# Side-chain swaps in an antibody against a STAS domain

The target is a STAS domain-containing protein from Gammaproteobacteria.

Target sequence: MPESSATVQQGPDGRLEIHGELSFASVPALWRECRTQCAAGTDIDIDLKQVQRSDSAGLALLVEWLREAQRNEAKLRFFNIPAQMLEMARASGLDQILPLHRD

Starting Fv, with heavy (HC) and light (LC) chains each numbered sequentially: VH: QVQLVQSGAEVKKPGSSVKVSCKASGGDFDDYEYHWVRQAPGQGLEYLGYIAPVDGFTNYNEKFKGRVTITADKSTSTAYMELSSLRSEDTAVYYCARGGLFDNEEDLIYWGQGTMVTVSS VL: DVVMTQSPLSLPVTLGQPASISCRSSQSLLNILGVSYLYWFQQRPGQSPRRLIYKVSNRDSGVPDRFSGSGSGTDFTLKISRVEAEDVGVYYCMQRLLNRVTFGQGTKLEIK

Here is the predicted structure of the unmutated complex.
């Protein structure tokens, strides 16, 4: 794809897997898809292991996802944040705000 | 059982450097942050910075920029704090403390016993 | 950086009476989720600091329920409902906004 693309899909462990690049170009469409899959008001585990690249739009996605989960009183966990994305999160203090976990 | 054991007291001359160790046990060393805090005699707590051993990320208090270096050795589960260009004002007890890597609920629950560093001419 | 100002700096209290310690930040500690990463520590004479409270009001395991924290934004309070002899020591607030940590000056609690 000449533009970045990202998808969400059901993982074998019950986690939702995010794949591809998180960017200004890909995040709006990905968020719309995530809302249709995640709007049940239930606890959600998201695996970021397959995110290949992210800019600040990817971090904004994670923040918005957390706000949505809090409004629905659902617990949200992000697993396996890639190193590049973690570095950006630390620069803005988001590493201590987002519900990040390691396997 | 979580334990942070620091190296022993040091007496240093002005202009020299000191390197304090903090050996951690209890849990996976890579799951935590290691913070350094000092306390001059009769005074309050002063934050120096931290390291995340998993990727080597450090964050230093700007006041100590260029004089403090925080490192970690995963093979020995030990964090280090080195302070250079010592002055008499650096005389203090230096503490290490453990925080969670992504979990502020774990921030600075466990502390080492402290290491007295005395800088005198 | 965020300056944390404690009041009072010295707090003599009669045994069994309440105590209240104020901590004020030079800027709001609310993060983008509306949460303040504000902590309270106790340091007894001759000992390392001990965390009492995290995220303004959450008491750590093993901390007596006579300790409570409250506040938001720039104004925070640690209260001890009935001071006991073992509460003697210095109390510090601490903040971690944007991974930048600062402590208050400390409040020395003494039994008079």

All structures and binding outcomes here are computed predictions, untested by experiment.

## Design 1

What happens when CDR-H3 takes HC F102P and HC N104Q?

Predicted binding is greatly reduced, and no reliable pose emerges. In the parent (the best design so far), HC Phe102 lies against target Leu86, Leu100, His101 and Arg102, while HC Asn104 hydrogen-bonds to the target's Gln96 backbone. Proline may sacrifice that packing and distort the loop.

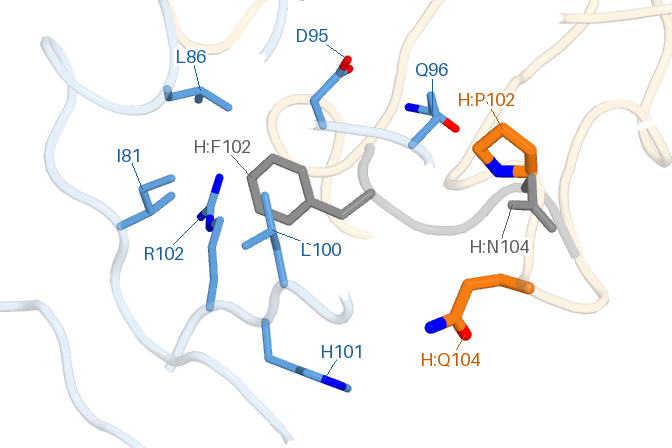
HC F102P and HC N104Q overlaid on the parent's pose, with old side chains gray, new ones orange and target residues, including Gln96 and Leu100, blue. Only one of the repeated predictions is pictured each time, with dashes for its possible hydrogen bonds; a bond that most other predictions lack is treated as absent in the text.

## Design 2

How does HC E33D in CDR-H1 fare with HC G100Y in CDR-H3?

The pair is predicted to bind far worse, without a dependable pose. The parent's HC Glu33 hydrogen-bonds to target Gln96, which HC Gly100 grazes. Aspartate may fall short, or tyrosine may crowd the site.

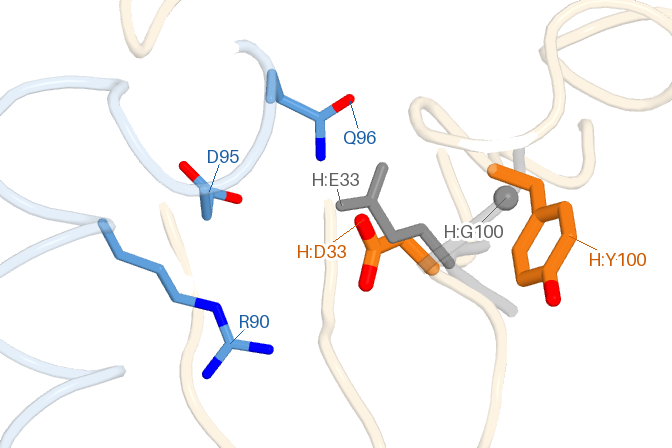
HC E33D and HC G100Y overlaid on the parent's pose, near target Asp95 and Gln96.

## Design 3

What follows from HC V54L in CDR-H2 and HC L108E in CDR-H3?

Predicted affinity is much lower, and the antibody cannot be placed with confidence. HC Val54 only brushes target Arg90 and Arg102, and HC Leu108 has no lasting target contact, so the contacts leave this loss unexplained.

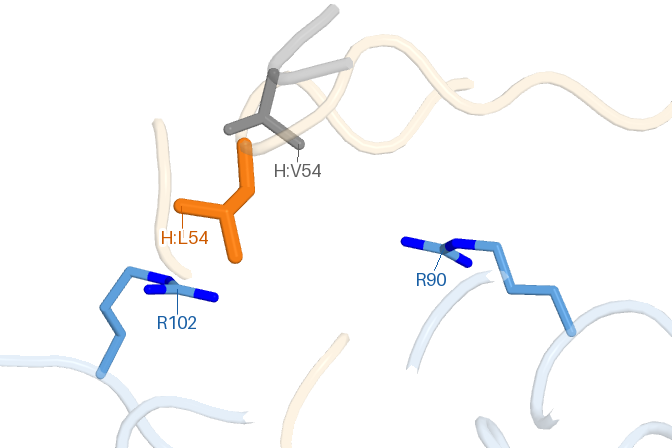
HC V54L beside target Arg90 and Arg102.

## Design 4

What is the effect of HC D31Y in CDR-H1 with LC R96T in CDR-L3?

The predicted effect is strongly negative, leaving no convincing pose. In the parent, HC Asp31 forms a salt bridge with target Arg102, and LC Arg96 rests against target Gln96. Losing either the acid or the long side chain could be responsible.

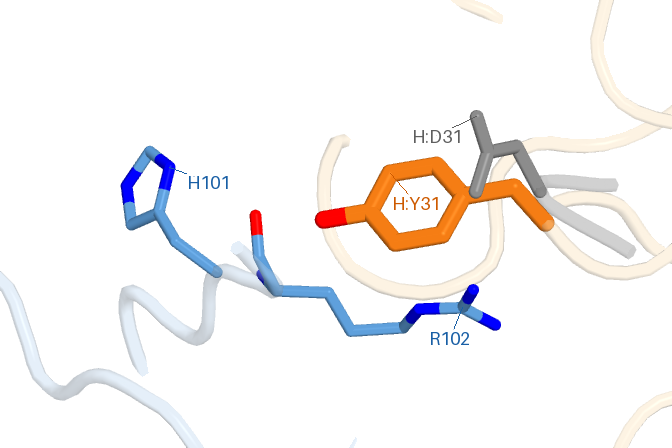
HC D31Y overlaid on the parent's pose, near target His101 and Arg102.

## Design 5

How does the antibody respond to HC V54Y in CDR-H2 and HC E106R in CDR-H3?

It is predicted to bind better, and this design becomes the parent. HC Tyr54 packs against target Arg102, which valine only skimmed, and HC Asp28 gains a salt bridge to that arginine. Meanwhile, HC Phe102 leaves target His101 and Arg102.

Aromatic rings suit arginine's flat guanidinium group, which may explain the gain. HC position 106 has no steady target contact before or after, but its charge reversal could contribute.

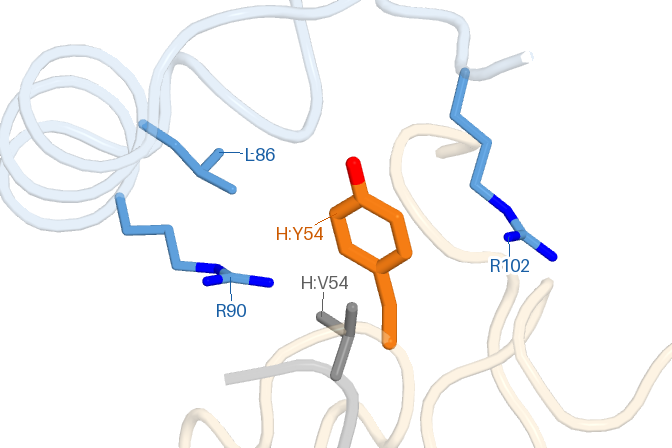
HC V54Y with target Leu86, Arg90 and Arg102.

## Design 6

What comes of HC F102K in CDR-H3 plus LC L33W in CDR-L1?

The combination is predicted to be highly deleterious, with no trustworthy pose. The parent's HC Phe102 contacts target Leu86, Asp95 and Leu100, and LC Leu33 contacts target Arg67 and Ile97. Lysine probably suits the leucines poorly, and tryptophan may be too bulky.

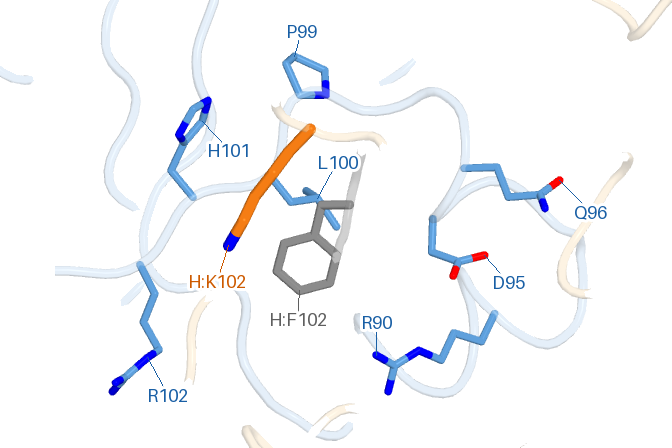
HC F102K near target Asp95, Leu100 and Arg102.

## Design 7

What do two tryptophans, HC Y54W in CDR-H2 and HC L101W in CDR-H3, do?

Predicted binding is sharply reduced. Both rings meet target Arg102, with HC Trp54 also reaching target Leu86 and HC Trp101 target Leu100. However, the HC Asp28 salt bridge disappears, as does the hydrogen bond from LC Asn99 to the target's Arg90 backbone. The added bulk may displace more useful polar contacts.

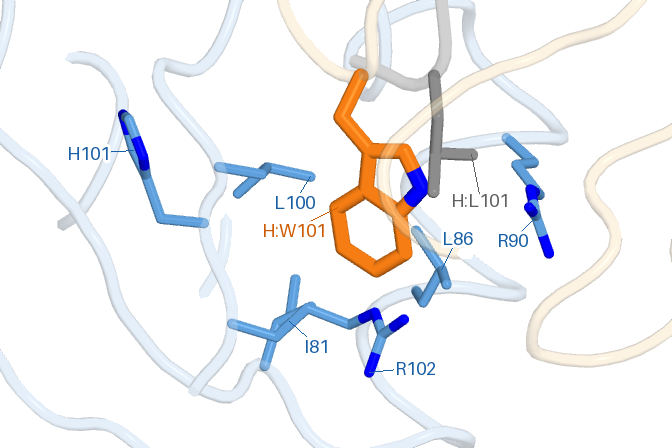
HC L101W among target Leu86, Leu100 and Arg102.

## Design 8

What if CDR-H1 receives HC D31Y and HC E33H?

Predicted affinity is far lower. HC Tyr31 still touches target Arg102, but the salt bridges from HC positions 28 and 31 are gone. HC His33 loses glutamate's hydrogen bond to target Gln96. As in design 4, the arginine may need an acidic partner here.

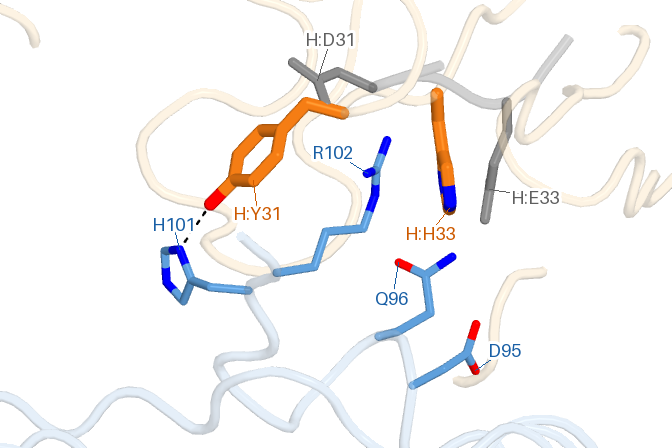
HC D31Y and HC E33H with target Gln96 and Arg102.

## Design 9

Where do HC Y54A in CDR-H2 and HC N104Q in CDR-H3 lead?

This design is predicted to bind much worse. HC Ala54 scarcely reaches target Arg102, and the HC Asp28 salt bridge is lost. HC Gln104, one carbon longer than asparagine, misses the hydrogen bond to the target's Gln96 backbone. Either swap could account for the drop.

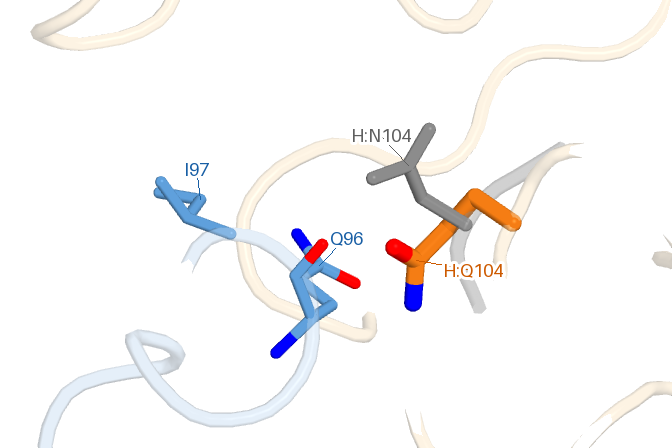
HC N104Q beside target Gln96 and Ile97.

## Design 10

What results from HC F57Y in CDR-H2 with LC L98E in CDR-L3?

Predicted binding is improved, and both swaps pass into the new parent. HC Tyr57 keeps phenylalanine's packing against target Arg90. LC Glu98 gives up leucine's contact with target Ser92 and just grazes target Gln96.

Elsewhere, HC Tyr54 takes over target Leu86 from HC Phe102, which regains target His101 and Arg102, while HC Glu33 and LC Tyr37 lose hydrogen bonds to target Gln96. The benefit may come from this resettling, and neither swap can be credited alone.

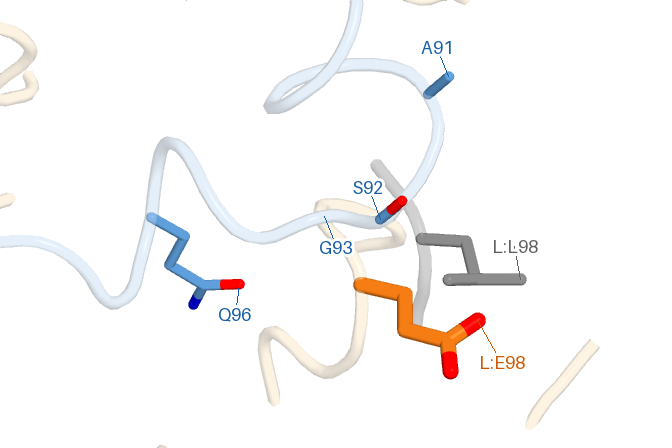
LC L98E near target Ser92 and Gln96.

## Design 11

How do HC D103E in CDR-H3 and LC Y37L in CDR-L1 compare with the parent?

Their predicted effect is negative. HC Glu103 keeps the backbone-to-backbone hydrogen bond with target Leu100, and LC Leu37 still lies against target Gln96. The backbones of LC Arg96 and LC Asn99 lose their bonds to that glutamine, perhaps outweighing new ones from HC Glu33 and HC Gly100.

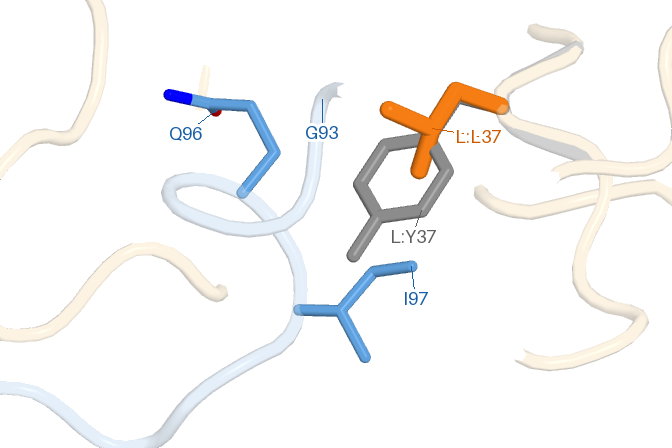
LC Y37L near target Gln96 and Ile97, with the parent overlaid on the new pose.

## Design 12

What if LC Y37L is instead paired with HC E105H in CDR-H3?

Predicted affinity is lower. Neither residue at HC position 105 steadily contacts the target. LC Leu37 hardly reaches target Gln96, whose hydrogen bonds rearrange, dropping those with HC Asn104 and LC Asn99. The shared leucine swap is a suspect, although it is never tested alone.

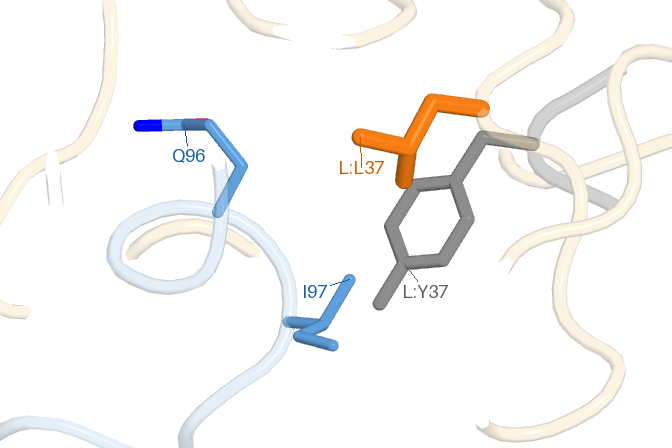
LC Y37L beside target Gln96 and Ile97.

## Design 13

What happens with LC I32W and LC Y37M, both in CDR-L1?

Predicted binding is essentially unchanged, so the parent stays. LC Trp32 keeps the backbone hydrogen bond to target Arg67 and the contact with target Leu94, trading target Val63 for Ser92. LC Met37 only skims target Gln96. Gains and losses may cancel.

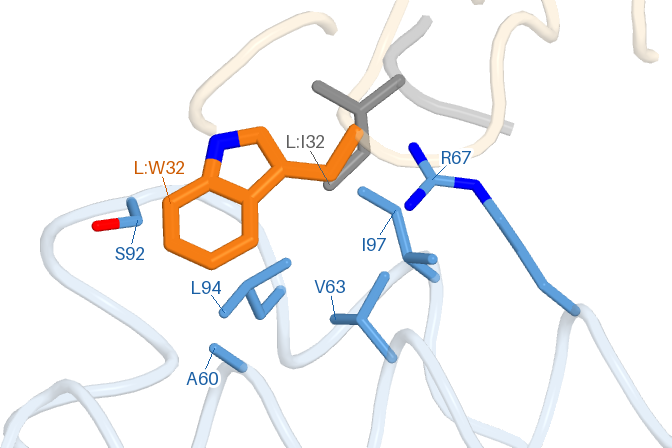
LC I32W among target Val63, Arg67, Ser92 and Leu94.

## Design 14

How does HC N104E in CDR-H3 fare alongside LC N31T in CDR-L1?

The pair is predicted to be strongly deleterious. LC Thr31 preserves packing against target Ile97. HC Glu104, however, loses asparagine's hydrogen bonds to the target backbone at Gln96 and Leu98, and HC Asp103 loses its bond to target Leu100. Glutamate is longer and lacks the amide donor, a plausible cause.

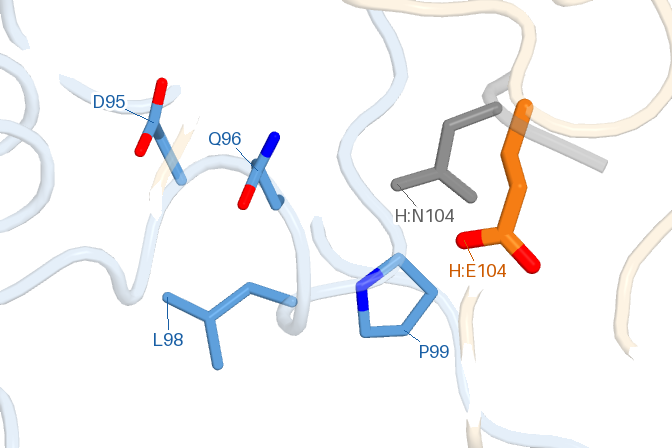
HC N104E near target Gln96, Leu98 and Pro99.

## Design 15

What follows from HC F102L in CDR-H3 and LC L33F in CDR-L1?

The design is predicted to bind far worse, and its pose changes. HC position 102 moves from target Leu100, His101 and Arg102 to Val27 and Trp31. LC position 33 moves from target Leu66 and Ile97 to Cys34 and Trp65. Both stay hydrophobic, suggesting that shape matters too.

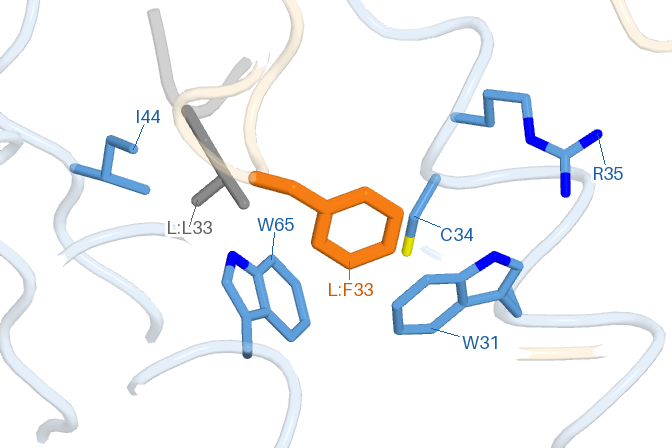
LC L33F near target Cys34 and Trp65, with the parent overlaid on the new pose.

## Design 16

What do two serines, HC N104S in CDR-H3 and LC I32S in CDR-L1, do?

Predicted affinity is much lower. LC Ser32 retains the backbone bond to target Arg67 but loses isoleucine's packing against target Val63 and Leu94. HC Ser104 bonds to target Gln96 through its own backbone, without asparagine's side-chain bonds. Serine may be too short at either site.

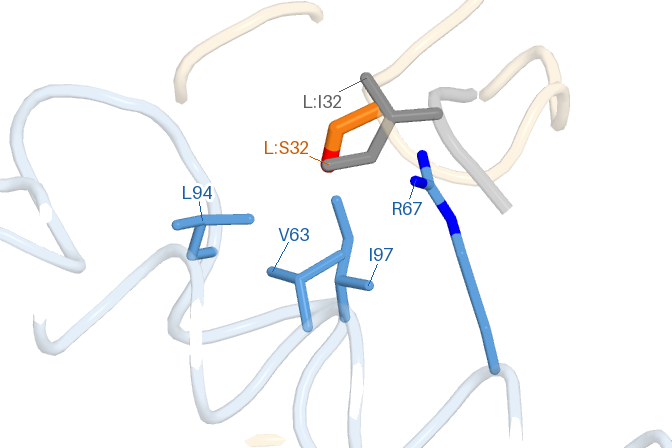
LC I32S with target Val63, Arg67 and Leu94.

## What this target wants

Design 10 is the best overall and is predicted to bind far better than the start. It carries HC V54Y, HC F57Y, HC E106R and LC L98E.

Final sequence: VH: QVQLVQSGAEVKKPGSSVKVSCKASGGDFDDYEYHWVRQAPGQGLEYLGYIAPYDGYTNYNEKFKGRVTITADKSTSTAYMELSSLRSEDTAVYYCARGGLFDNERDLIYWGQGTMVTVSS VL: DVVMTQSPLSLPVTLGQPASISCRSSQSLLNILGVSYLYWFQQRPGQSPRRLIYKVSNRDSGVPDRFSGSGSGTDFTLKISRVEAEDVGVYYCMQRLENRVTFGQGTKLEIK

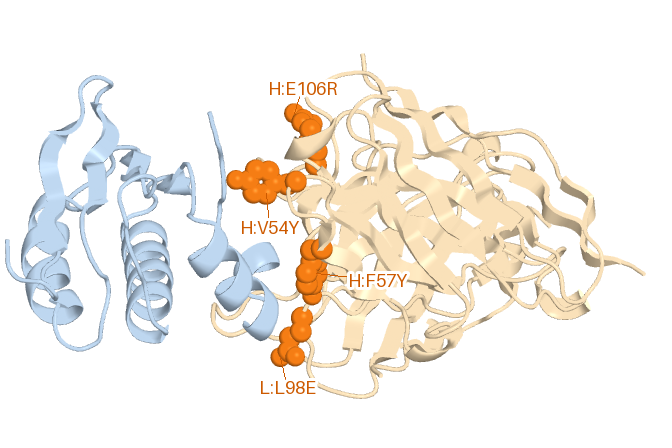
The final complex, with the target pale blue, the antibody pale orange and changed side chains as orange spheres.

Because every swap comes paired, preferences at single positions are inferences. Around the target's arginines, the predictions favor acids together with aromatic rings: HC Asp28, Asp31, Tyr54 and Phe102 at target Arg102, and HC Asp55 and Tyr57 at target Arg90.

Along target Asp95 to Leu100, they favor well-placed hydrogen bonds from the short amide of HC Asn104, from LC Asn99, and from the backbones of HC Asp103 and LC Arg96, with LC Tyr37 packed against target Gln96. The nonpolar patch of target Val63, Leu66, Leu94 and Ile97 suits LC Ile32 and Leu33, with apparent room for tryptophan at LC position 32.

The predictions disfavor designs that remove the acid at HC position 31, replace HC Phe102 or Asn104, shrink HC Tyr54 or LC Ile32, put leucine at LC position 37, or add large rings at HC positions 100 and 101 or LC position 33.